# Mutating a minibinder against a DUF2267 domain-containing protein

The target is a DUF2267 domain-containing protein.

Target sequence: MSDERSLTEVLAAALVNLAWTIEAAPGEILEPRFAVLWGESLAGDLCGMTADQSAEFVRIIHAMPGVDPAFAEGLIEMVSWSHSEGGGEV

Starting minibinder: SREEAEKIKEKAEEILKERGEDNLEAEIFEDDNGNLRVGVVDKKTKSVKPTYMYLLLKIRKNL

Co-folded model of the target and the binder:
Amino acid sequence: MSDERSLTEVLAAALVNLAWTIEAAPGEILEPRFAVLWGESLAGDLCGMTADQSAEFVRIIHAMPGVDPAFAEGLIEMVSWSHSEGGGEV
Amino acid sequence: SREEAEKIKEKAEEILKERGEDNLEAEIFEDDNGNLRVGVVDKKTKSVKPTYMYLLLKIRKNL
């Protein structure tokens, strides 16, 4: 173990893994009405991040092994959108 | 309100098309209290995509 992860890194990784579980669950396994409520709550909480916090979250995601690339990009876009609606570029 | 939810759904589907997300759609869900919520779902599995939920909140704020 070359590096010990901070509490922030541990918690962010856990959040990413849980969010993936919801993203990947079929509707017959995870009720879509519940999944929508959870997703809305997650998004509302993450919109409270500062730009610096979002940047750190993105760094942590990029450092995580084995994260599905498309899912990772979706998370990064989501937390980047929370601070600069007009700053999103093509 | 249903009118607000339909506007959010319509805008979300426009964005999904622009991104080439042909496998995704926007759906309106009604809870037990009659509140309407929009979610982005996979057409085949009906899994809800949490990473798109922030987009829906941003659409709502800009209505």

All structures and outcomes here are computed predictions of the binding interface, not measurements.

## Trial 1: M53I

Here's the deal with M53I: it is predicted to bind the target worse. The binder's M53, in its second helix, lies against target G39 and E40. With isoleucine, the model cannot place the residue reliably, so there are no new contacts to explain the loss. The starting design remains the baseline.

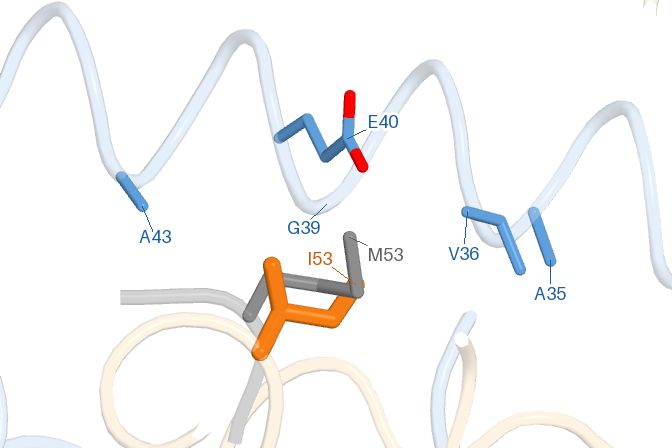
M53I near target G39, E40 and A43, with the old side chain gray, the new one orange and target residues blue. Only one of the repeated predictions is pictured each time, with dashes for its possible hydrogen bonds; the text follows the consensus of the predictions, so the two can differ.

## Trial 2: T45S

For complex formation, T45S makes no real predicted difference. Threonine or serine, this binder loop residue rests on target P26 and forms a backbone-to-backbone hydrogen bond with G27. Threonine's extra methyl group seems dispensable, but with nothing gained, T45 stays.

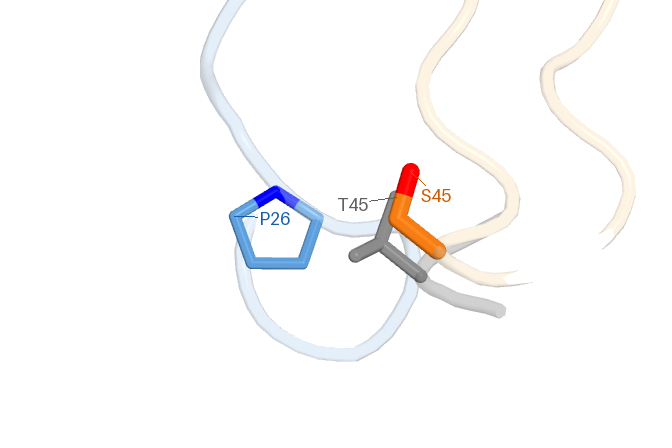
T45S beside target P26.

## Trial 3: K61R

The modelled grip of the K61R variant neither tightens nor loosens. K61, late in the binder's second helix, has no steady partner, and arginine only grazes target C47, G88 and E89. The longer reach apparently buys little, and the baseline stands.

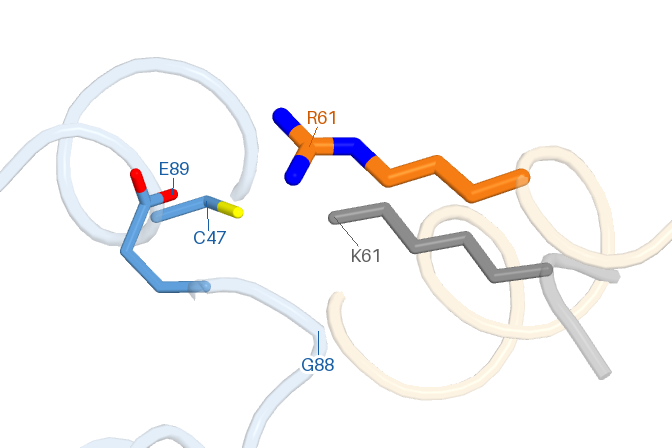
K61R with target C47, G88 and E89.

## Trial 4: Y54L

Relative to the baseline, Y54L makes the predicted interaction neither stronger nor weaker. In the second helix, tyrosine sits against target M78 and W81, while leucine keeps M78 and trades W81 for C47. Binder L57 also reaches C47, and binder R60 gains a salt bridge to target E40. This looks like an even exchange, and Y54 is retained.

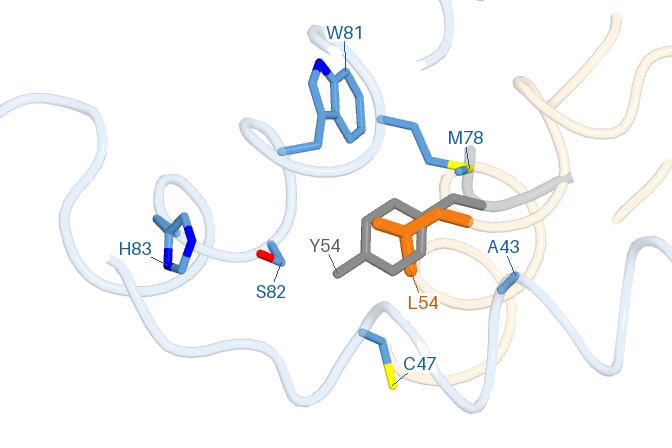
Y54L among target A43, C47, M78 and W81.

## Trial 5: K58R

K58R leaves the computed association essentially unaltered. Both side chains extend from the second helix to lie along target W81, but arginine lacks lysine's salt bridge to E85. That charge pair may contribute little here. The baseline keeps K58.

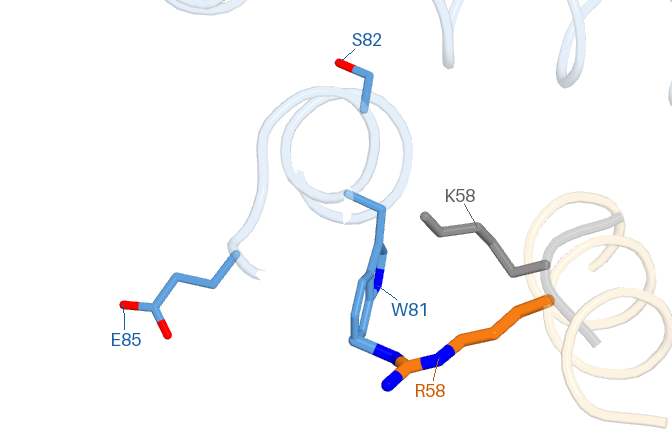
K58R next to target W81, S82 and E85.

## Trial 6: P50N

The P50N variant is predicted to bind the target better. At the start of the binder's second helix, proline leans on target I22 and E23. Asparagine makes a backbone hydrogen bond to E23, bonds to the backbone of A35 and nestles against G39. Elsewhere, binder M53 reaches target A43, and binder R60 pairs with target E40.

Proline has no backbone NH and no polar side chain, so the gain plausibly comes from supplying hydrogen bonding groups where the target can use them. P50N joins the baseline.

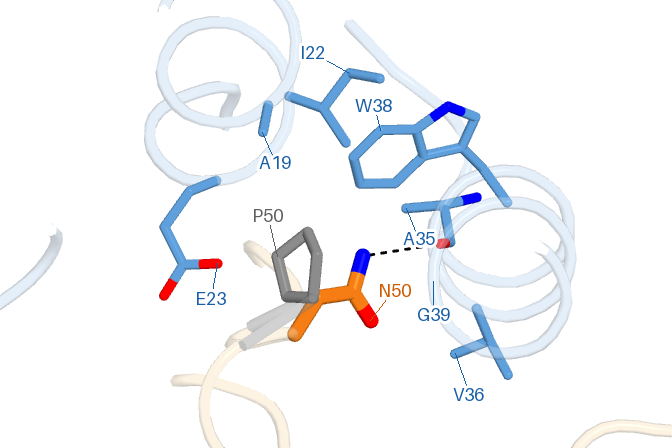
P50N surrounded by target I22, E23, A35 and G39.

## Trial 7: M53Q

The predicted consequence of M53Q for complex formation is little or no change. Glutamine, polar but similar to methionine in length, still covers target G39 and E40. It gives up A43, and binder T51 loses a hydrogen bond to target E23, yet neither loss shows in the outcome. M53 stays in the baseline.

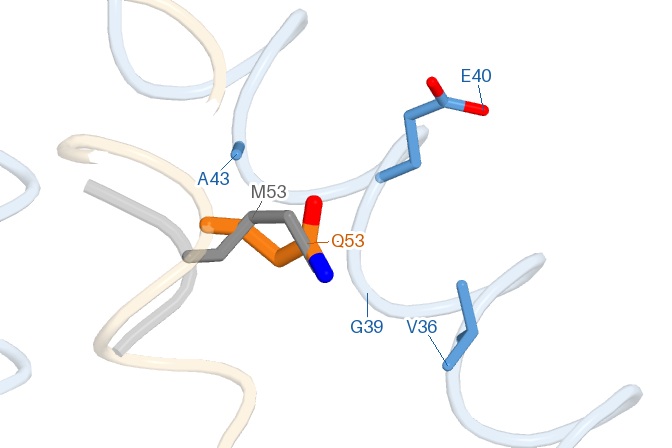
M53Q alongside target G39, E40 and A43.

## Trial 8: S47R

With S47R, the modelled grip loosens. Serine in this binder loop skims target E23 and the A25, P26 and G27 loop, while arginine brushes A24, A25 and P26. Nearby, binder T45 loses both its contact with P26 and its backbone bond to G27, and binder T51 loses its bond to E23. A long, charged side chain may unsettle the meeting of the two loops. The mutation is dropped.

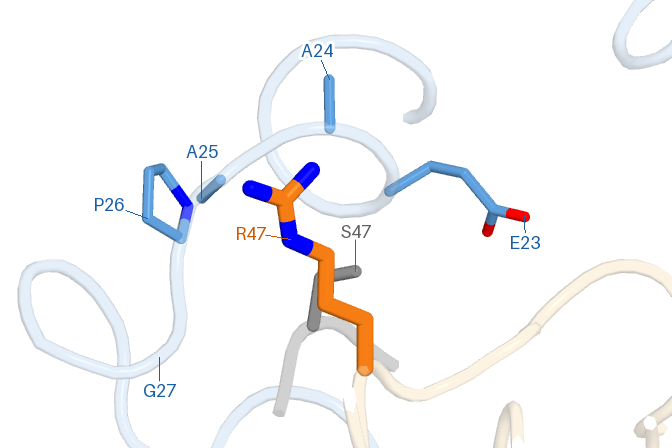
S47R near target E23, A24, A25, P26 and G27.

## Trial 9: E30D/D31E/N50R

Relative to the baseline, E30D/D31E/N50R makes the predicted interaction far weaker. Beforehand, E30 and D31 in the binder's first strand only graze target R33, while N50 hydrogen bonds to target E23 and A35. Afterward, none of the mutated residues can be placed with confidence. Arginine may be too large for asparagine's niche, but the mutations arrive together and none can be singled out. All are discarded.

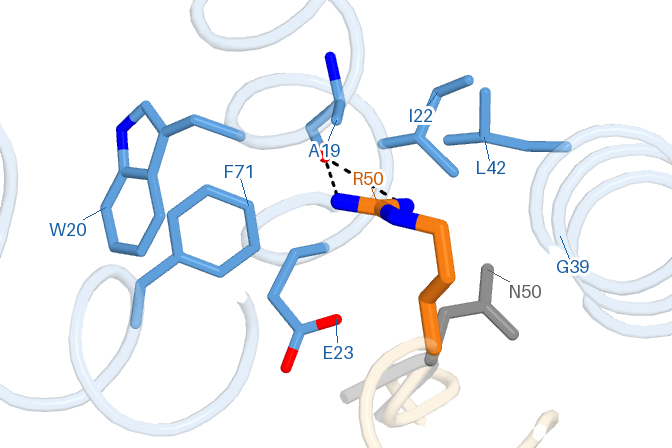
N50R, from the combined variant, near target I22, E23, G39 and F71.

## Trial 10: R37H

R37H strengthens the computed association. From the binder's second strand, arginine lies across target V36, L37 and E40, forming a salt bridge with the glutamate. Histidine keeps the contacts with target L37 and E40 and replaces the salt bridge with a hydrogen bond.

The site evidently does not need a full positive charge, and a more compact side chain may suit this partly hydrophobic surface. R37H enters the baseline.

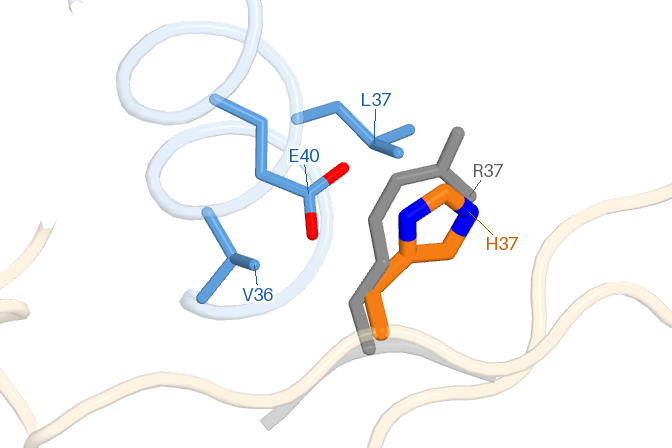
R37H facing target V36, L37 and E40.

## Trial 11: T51S

T51S gives a variant expected to bind the target better. Threonine, early in the second helix, touches target F71, G74 and L75. Serine lets go of L75 but hydrogen bonds to E23 through both backbone and side chain, and binder L57 gains contact with target W81. Shedding the methyl group may let the hydroxyl meet the glutamate at a better angle. T51S is carried forward.

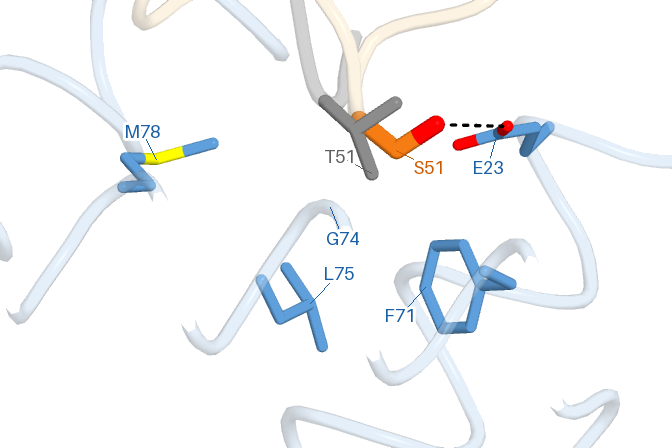
T51S with target E23, F71, G74 and L75.

## Trial 12: S47A

S47A has no appreciable predicted consequence for complex formation. Alanine skims the same target residues as serine: E23, A25, P26 and G27. Together with the arginine result, this suggests that small size matters more than a hydroxyl in this binder loop. The baseline keeps S47.

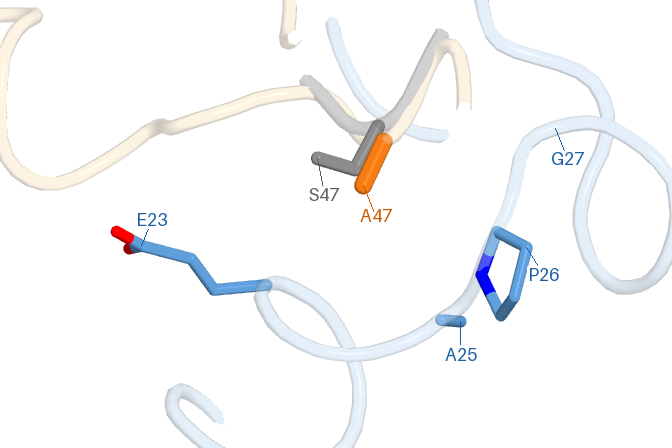
S47A beside target E23, A25, P26 and G27.

## Trial 13: H37L/S47A/M53I

The modelled grip of the H37L/S47A/M53I variant tightens. Leucine at binder position 37 gives up the hydrogen bond to target E40 but still lies against that residue, and it trades the target's L37 for V36. Binder D31 also loses its contact with target L37. A47 makes the same light contacts as serine, while I53 keeps target G39 and A43 and exchanges E40 for M78.

Better hydrophobic packing is a plausible reason, although no single mutation can take the credit. M53I was predicted to hurt the starting design, so its effect may depend on its surroundings, which now include N50 and S51. The whole set joins the baseline.

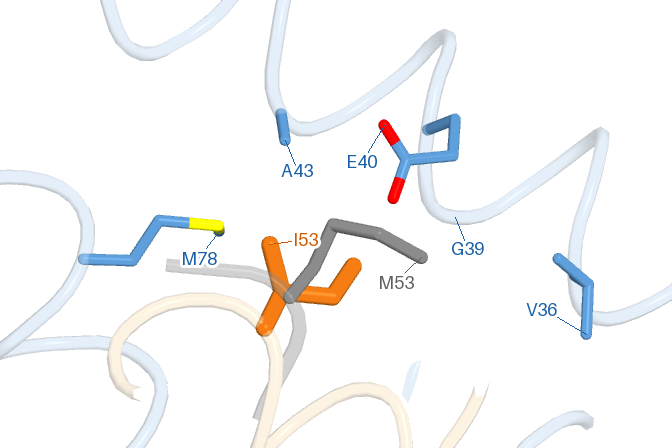
M53I, from the combined variant, among target G39, E40, A43 and M78.

## Trial 14: K46H

K46H makes the predicted interaction neither stronger nor weaker than the baseline's. Lysine and histidine in this binder loop both make only glancing contact with target G27 and P32, which may be why the swap matters so little. K46 remains.

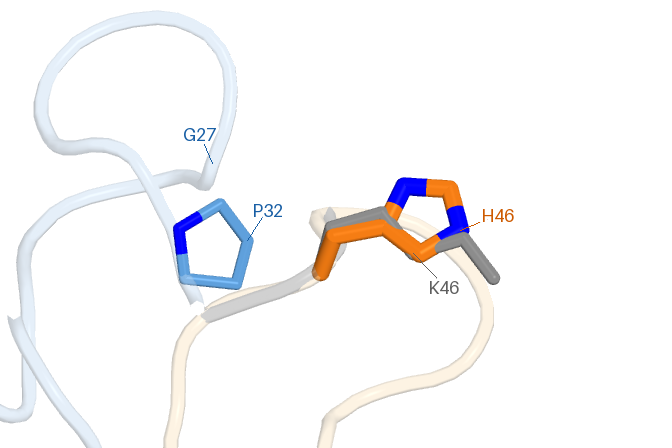
K46H near target G27 and P32.

## Trial 15: E30A/D31G/A47E

E30A/D31G/A47E greatly weakens the computed association. In the binder's first strand, A30 preserves the backbone hydrogen bond to target R33, while G31 still brushes target L37 but no longer R33. In the loop, E47 loses alanine's light contact with target E23 and A25, and binder T45 comes away from target P26.

That last change echoes S47R, again suggesting that position 47 handles long, charged side chains poorly. Removing acidic groups near R33 or loosening the strand with glycine could also contribute. The baseline is unchanged.

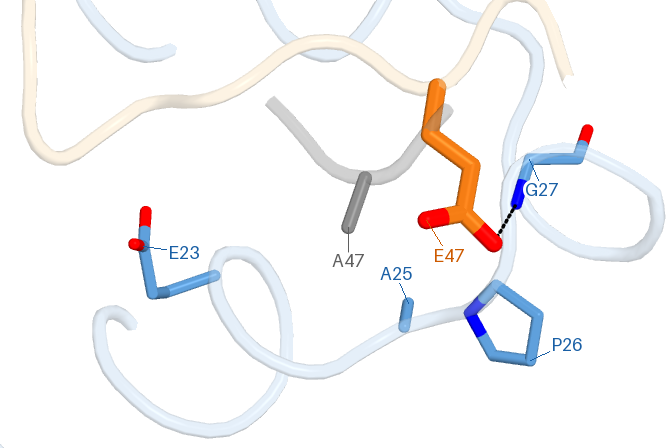
A47E, from the combined variant, by target E23, A25, P26 and G27.

## Trial 16: F29W

The F29W variant is predicted to bind the target far worse. Like phenylalanine, tryptophan in the first strand rests on target P32, R33 and V36, though binder L37 loses contact with target E40. The larger ring may shift the strands against the target, but the contacts do not explain so large a drop. F29 stays.

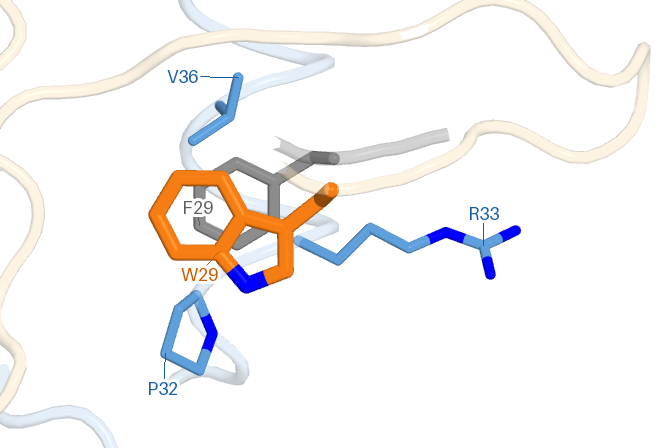
F29W against target P32, R33 and V36.

## The final design

The best design comes from trial 13 and differs from the start by R37L/S47A/P50N/T51S/M53I. It is predicted to bind far better than the starting minibinder, and its interface is modelled with confidence.

Final sequence: SREEAEKIKEKAEEILKERGEDNLEAEIFEDDNGNLLVGVVDKKTKAVKNSYIYLLLKIRKNL

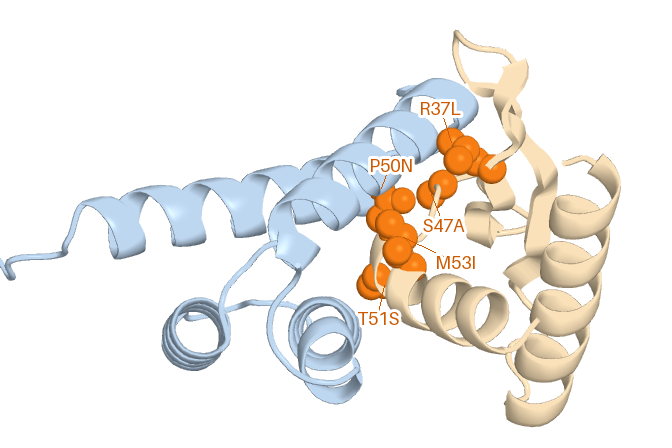
The final complex, with the target pale blue, the binder pale orange and side chains that differ from the start shown as orange spheres.

## What this target wants from a binder

The predictions favor small polar residues at the start of the binder's second helix, where N50 and S51 hydrogen bond to target E23 and N50 also reaches the backbone of A35. Farther along, they favor mostly hydrophobic contacts: I53 against target G39, A43 and M78, Y54 against G74, E77 and M78, and L57 against W81. Position 54 also tolerates leucine, while isoleucine at 53 appears to depend on context. Binder K61 finishes against W81, with a salt bridge to E85.

On the strands, the models favor phenylalanine at 29 over target P32, R33 and V36, and a compact residue such as histidine or leucine at 37. Target R33 also pairs with binder D32 and the backbone of E30. In the loop, threonine or serine at 45 holds target P26 and G27, V48 covers P32, A35 and V36, and K49 forms a salt bridge with E23. Position 47 fares best with serine or alanine.

The predictions argue against tryptophan at 29, proline at 50 and long, charged side chains at 47. Arginine at 50 and changes at 30 and 31 also call for caution, though they were only tried in combination.